The target is the ribonuclease P protein component from Bacillota: MKRAFRVKKHEDFDFIIKNGVKIKSKNFNLYFVKAPKEQLYTRIGLAVGKSNGHAVTRVREKRQVRAMISKRNDYSLPLDIIISIRPCYKESEFESNERELNSLLDTIKEKYN

The starting binder is a 75-residue helical miniprotein: MTHYEELIAEFKSAVRKGELSEMQDKLEQLEAAIAFYETYLDENPDSDDNELPERRLSQLLRIRAKMKRAIKKAQ

Let's begin with the site. On the target, a helix presents H10, F13, D14, I17 and K18, next to strands bearing N29, Y31, A47 and S84. Around them lie the positive side chains of K22, K24, K50, R58, K62 and R86. The binder lays its second helix across this surface, with its first and third helices touching the edge.

Each candidate carries a few swaps in the binder and is compared with the parent sequence, the highest-ranked design at that point. Every structure and every effect on binding we discuss comes from a computer model's assessment, and none is measured.

## Candidate 1

E28→S + Q29→L + T39→W ranks far worse, and the model cannot place it reliably. In the parent, E28 forms salt bridges with target K22, K24 and R86, which serine cannot replace. Binder T39 sits against target A47 and hydrogen-bonds to the V48 backbone, where tryptophan may be too bulky. Q29 has little contact to lose.

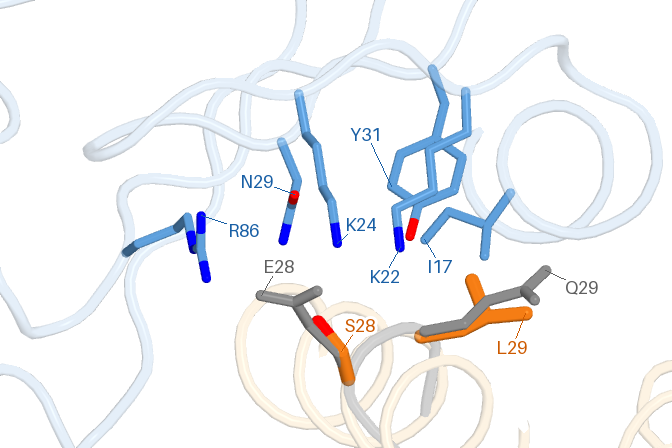
E28→S and Q29→L laid onto the parent's pose near target K22, K24, Y31 and R86, with old side chains gray, new ones orange and target residues blue. The close-ups each come from a single predicted structure, whose polar contacts are dashed; the discussion ignores those that don't recur across predictions.

## Candidate 2

H3→Q + F36→K is predicted to weaken binding greatly, again with no dependable pose. Binder H3 rests against target D14 and K18, and F36 against target H10 and F13. Replacing that ring with a positive charge, on an already basic target, is the likelier problem.

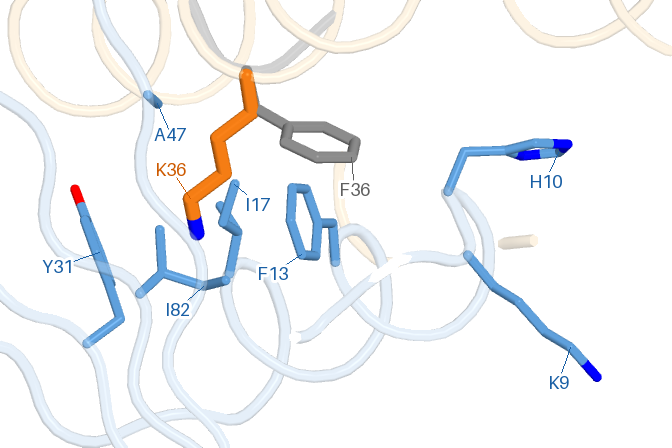
F36→K laid onto the parent's pose among target H10, F13, A47 and I82.

## Candidate 3

With T2→E + E38→W + E43→Y, we expect a much weaker binder, and its placement is uncertain. T2 only grazes target K18, but E38 hydrogen-bonds to the backbone of target K50 and E43 pairs with target K62. Aromatic rings probably suit this positive patch less well than acids do.

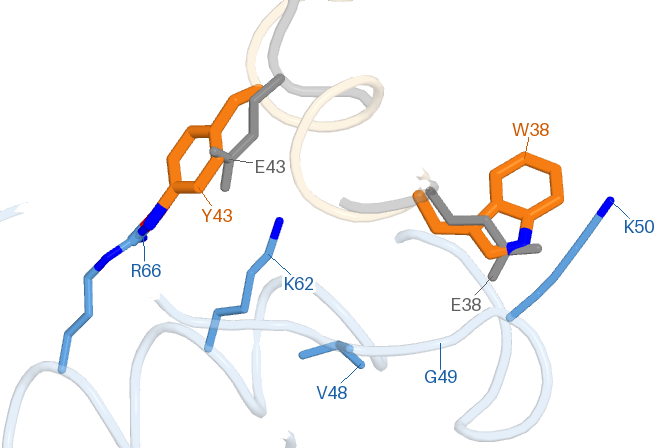
E38→W and E43→Y near target K50, K62 and R66.

## Candidate 4

A32→D + D42→E ranks far better. On the binder's second helix, A32 simply leans on target Y31, whereas aspartate hydrogen-bonds to target N29, Y31 and S84. Its short carboxylate appears well matched to these donors. The longer E42 keeps the salt bridge to target R58. The new bonds point to D32, although neither swap is tested alone. Both enter the parent sequence.

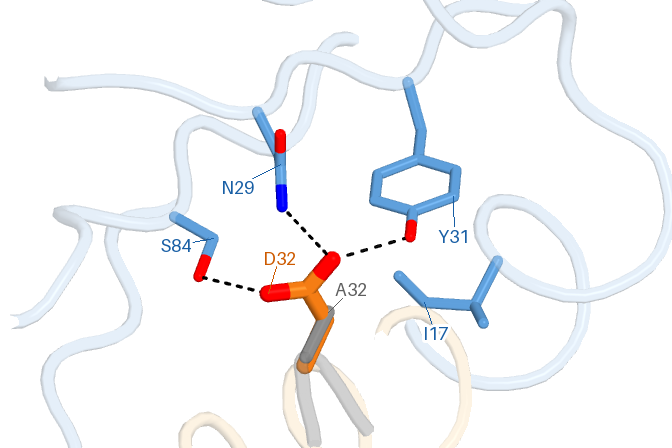
A32→D beside target N29, Y31 and S84.

## Candidate 5

Y4→N + D32→R + E43→Q is expected to be a far weaker binder, and no trustworthy pose emerges. In the parent, Y4 hydrogen-bonds to target D14, D32 to target N29, Y31 and S84, and E43 pairs with target K62 and R66. The swaps put all of these at risk.

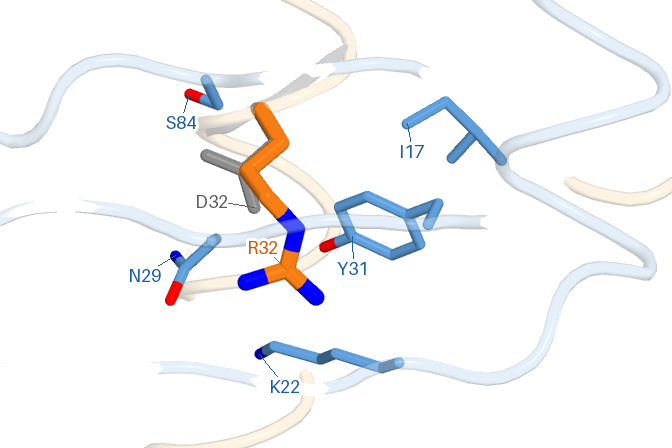
D32→R laid onto the parent's pose near target K22, N29, Y31 and S84.

## Candidate 6

E6→M + A35→D ranks worse. In the first helix, methionine loses the glutamate's contact with target K18. Binder A35 nestles against target A47 and V48, and aspartate also reaches G49, but gains no salt bridge. Holding a charge in this snug spot may be costly.

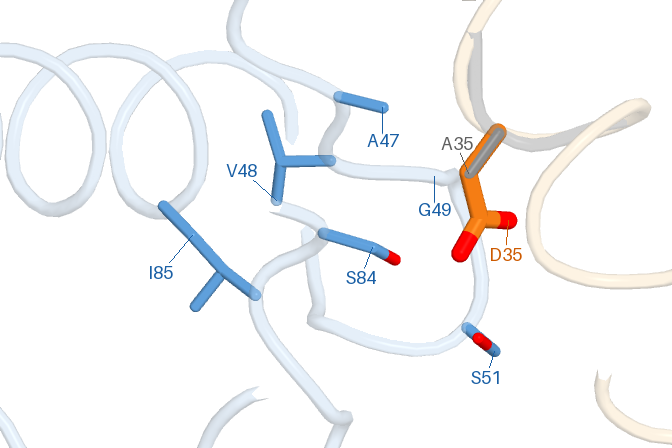
A35→D against target A47, V48 and G49.

## Candidate 7

Y37→L + E43→D is predicted to weaken binding. Binder Y37 lies against target H10 and hydrogen-bonds to D14, while leucine makes no lasting contact. At binder position 43, aspartate still pairs with target K62 but loses R66, presumably for lack of reach.

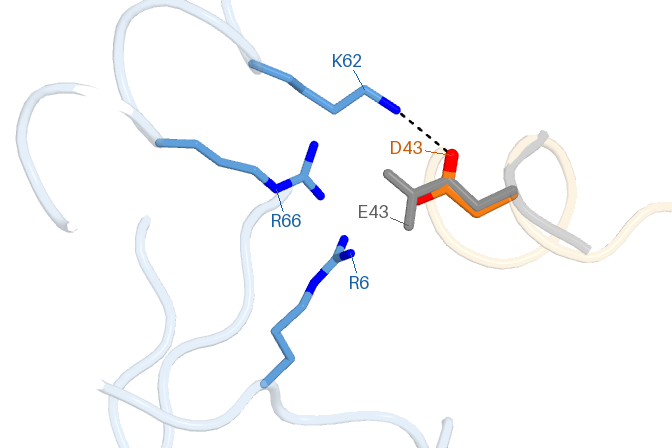
E43→D near target K62 and R66.

## Candidate 8

D32→R + E38→N ranks far worse, with no reliable placement. Asparagine removes the acid beside target K50. More telling, both candidates carrying D32→R lose their pose, which suggests that a long positive side chain fits poorly among target N29, Y31 and S84, close to K22.

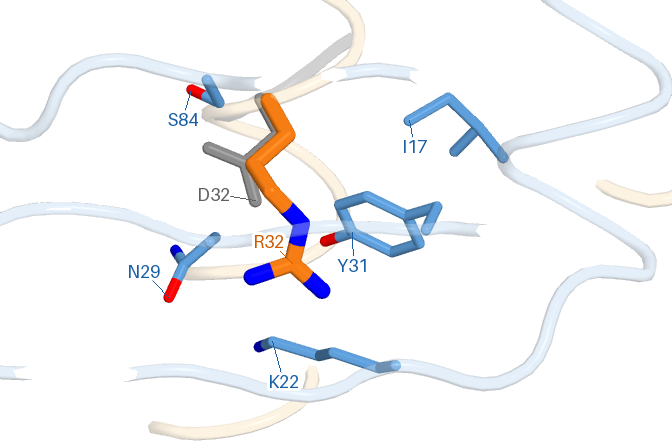
D32→R laid onto the parent's pose beside target K22, N29, Y31 and S84.

## Candidate 9

We expect a weaker binder from Y37→I + E42→S. Isoleucine, like leucine, gives up the tyrosine's hold on target H10 and D14. Serine loses the salt bridge to target R58. Binder F36, Y40 and P53 also slip away from target H10, so the disturbance extends beyond the swapped positions.

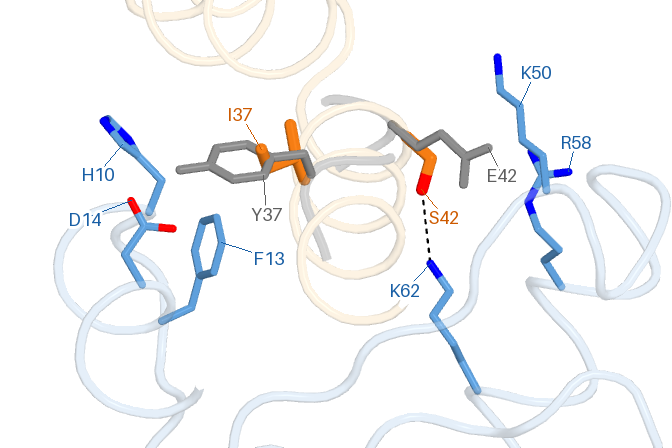
Y37→I and E42→S with target H10, D14, R58 and K62.

## Candidate 10

For E38→I + E42→Q + E43→Y, the prediction is much weaker binding. Isoleucine still touches target K50 but cannot hydrogen-bond to its backbone. Glutamine loses the salt bridge to target R58, and tyrosine merely leans on K62. Contact alone seems a poor substitute for these polar interactions.

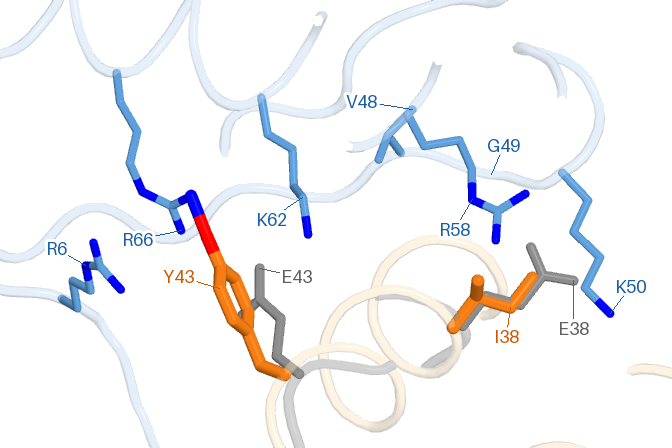
E38→I and E43→Y among target K50, R58, K62 and R66.

## Candidate 11

D25→Y + E28→Q + Y37→F ranks far worse. Binder position 25 loses its salt bridge to target K24. Glutamine at 28, though similar to glutamate in shape, forms none with target K22, K24 or R86. Phenylalanine at 37 still touches target D14 but lacks the hydroxyl that bonds to it.

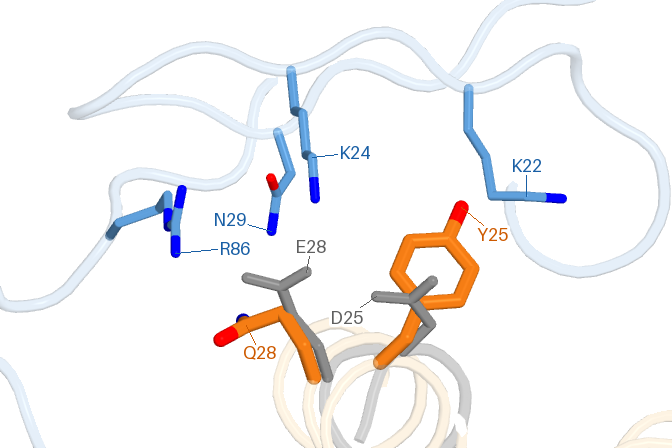
E28→Q and D25→Y near target K22, K24, N29 and R86.

## Candidate 12

E28→K + E43→L is expected to be a much weaker binder. The binder's new lysine brings like charge close to target R86, replacing attraction with probable repulsion. Leucine at 43 loses the salt bridges to target K62 and R66, though binder E42 picks up K62.

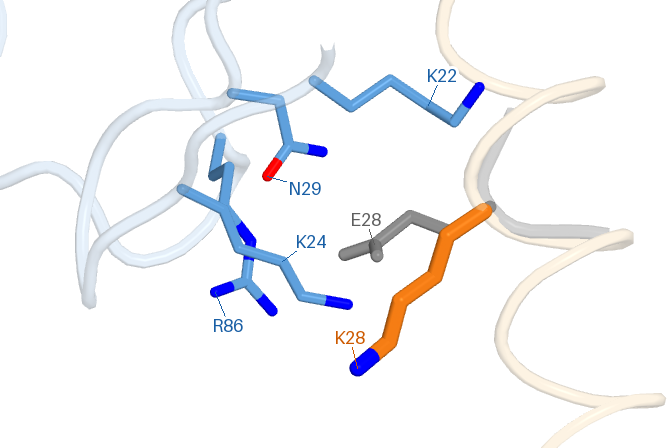
E28→K facing target K22, K24 and R86.

## Candidate 13

E6→M + A35→V ranks far worse. Methionine again lets go of target K18. Valine touches target A47, V48 and G49, while binder D32 loses its hydrogen bond to target S84. Candidate 6 shares E6→M and suffers less, so the branched valine probably adds to the cost, perhaps by nudging the helix out of place.

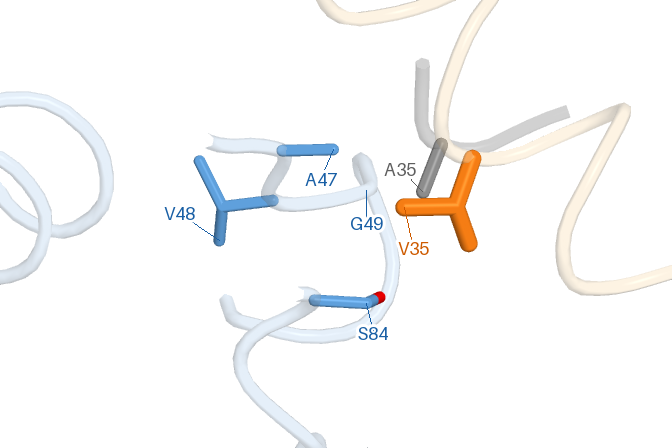
A35→V with target A47, V48, G49 and S84.

## Candidate 14

A35→G + E43→L + L52→V is predicted to weaken binding. Glycine hardly reaches target A47 and V48, leucine at 43 makes no lasting contact, and valine in the third helix draws back from target H10. Candidate 12 also carries E43→L and falls further, hinting that its E28→K is especially costly.

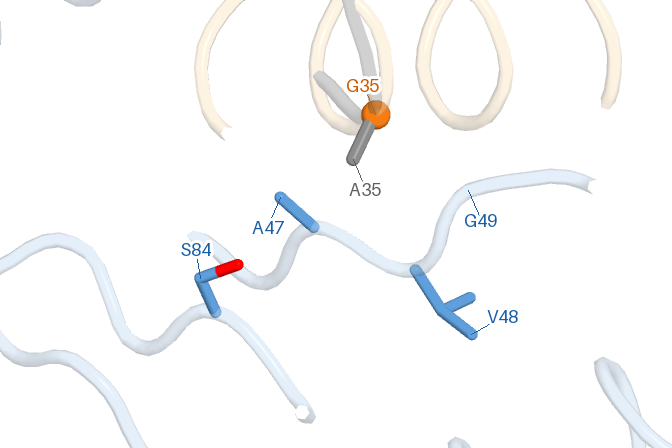
A35→G beside target A47, V48 and G49.

## Candidate 15

D25→Y + F36→Y ranks worse. Binder position 25 trades its salt bridge with target K24 for contact with K22. Tyrosine at 36 gains a hydrogen bond to the backbone of target V7 and still touches F13, but both it and binder Y40 lose target H10. The new bond apparently does not cover these losses.

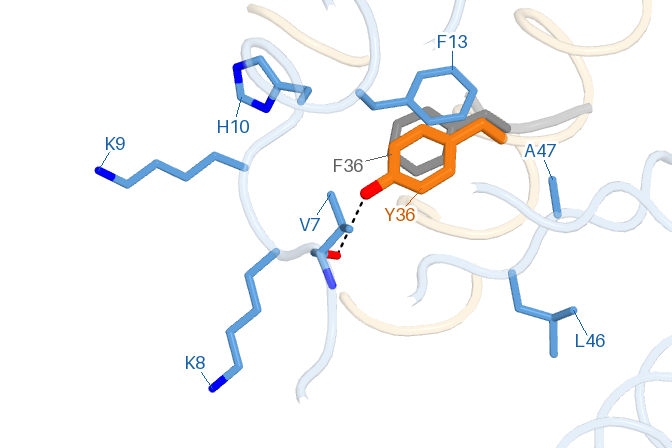
F36→Y among target V7, H10, F13 and A47.

## Candidate 16

H3→V + Q29→I is predicted to strengthen binding. Valine keeps the histidine's contacts with target D14 and K18 and adds I17, a natural hydrophobic partner. Isoleucine gives up the glutamine's hydrogen bond to the backbone of target I17 and makes only light contact. Binder A33 and Y37 now meet target F13, so a better seating of the helices may contribute. Both swaps carry forward.

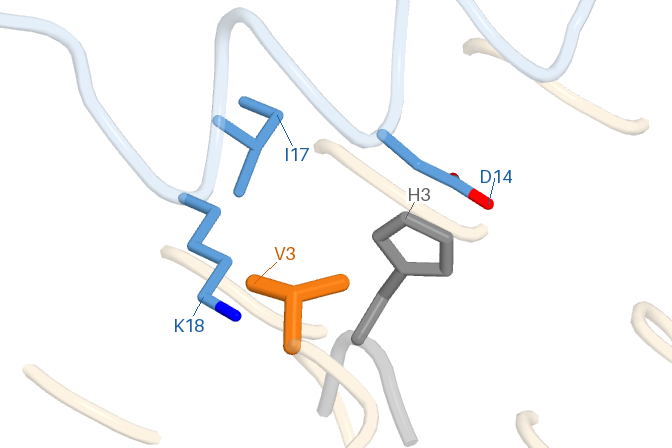
H3→V against target D14, I17 and K18.

## Candidate 17

E6→P + D32→M + Y37→H ranks worse. Proline loses the salt bridge that E6 now makes with target K18, and may distort the first helix. Methionine fills the space by target N29, Y31 and S84 without the aspartate's hydrogen bonds. Histidine only brushes target H10 and F13 and loses the bond to D14.

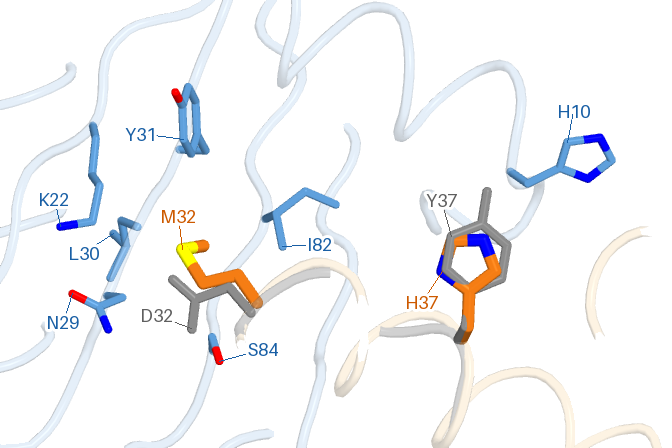
D32→M and Y37→H with target H10, N29, Y31 and S84.

## Candidate 18

F36→W + Y40→L + A70→G is expected to be a stronger binder. Tryptophan keeps target H10, F13 and A47, gives up I82, and spreads along V7, K8 and K9. Leucine at 40 touches the target less than tyrosine does, perhaps leaving room for the larger ring. Position 70 has no regular target contact. The broader coverage by W36 is a plausible explanation, and all three swaps join the parent sequence.

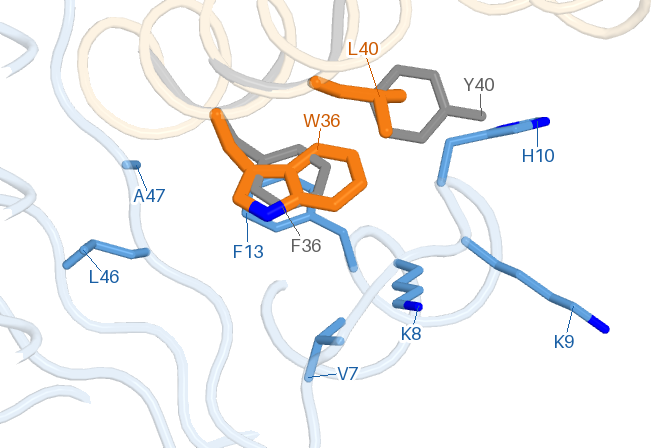
F36→W and Y40→L near target V7, K8, K9, H10 and F13.

## Candidate 19

S21→A + D49→E ranks about the same. Neither binder position, in the second helix and the following loop respectively, engages the target before or after. Binder D25 gains a salt bridge to target K22 without evident benefit, and the parent sequence stays.

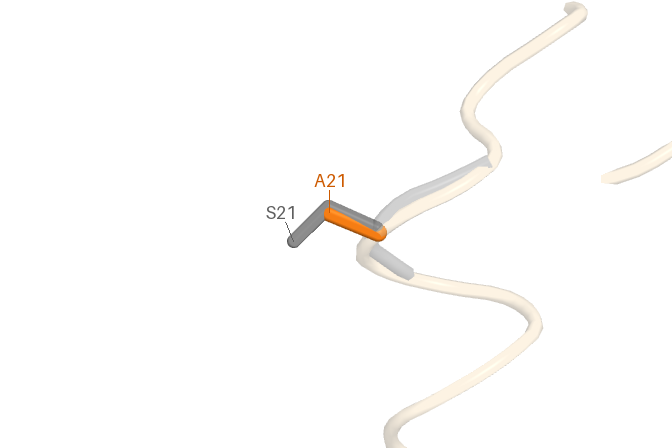
S21→A, with no target residue close enough to be drawn.

## The resulting design

The best design overall is candidate 18: MTVYEELIAEFKSAVRKGELSEMQDKLEILEDAIAWYETLLEENPDSDDNELPERRLSQLLRIRAKMKRGIKKAQ

It carries H3→V + Q29→I + A32→D + F36→W + Y40→L + D42→E + A70→G. It ranks far better than the start, and the model is confident of its interface.

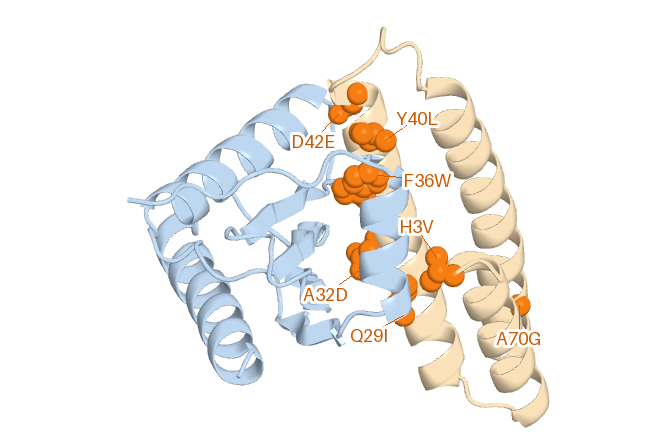
The final complex, with the target pale blue, the binder pale orange and side chains that differ from the start as orange spheres.

So what does this target want? The swaps come in groups, so the lessons for single positions are inferences.

The predictions favor acids along the binder's second helix: E28 facing target K22, K24 and R86, E38 at the K50 backbone, E42 at R58 and E43 at K62. Between them, they favor aspartate at binder position 32, hydrogen-bonding to target N29, Y31 and S84.

At the center, they favor tryptophan at 36, alongside leucine at 40, covering target V7 through H10 and F13. Binder position 37 does best as tyrosine, whose ring meets target H10 and F13 while its hydroxyl reaches D14. Position 35 does best as alanine, fitted against target A47 and V48. In the first helix, the preferred arrangement has V3 against target I17, Y4 bonded to D14 and E6 paired with K18.

The predictions argue against positive side chains at binder positions 28, 32 and 36, against neutralizing the interface acids, against replacing Y37, and against either enlarging or shrinking A35.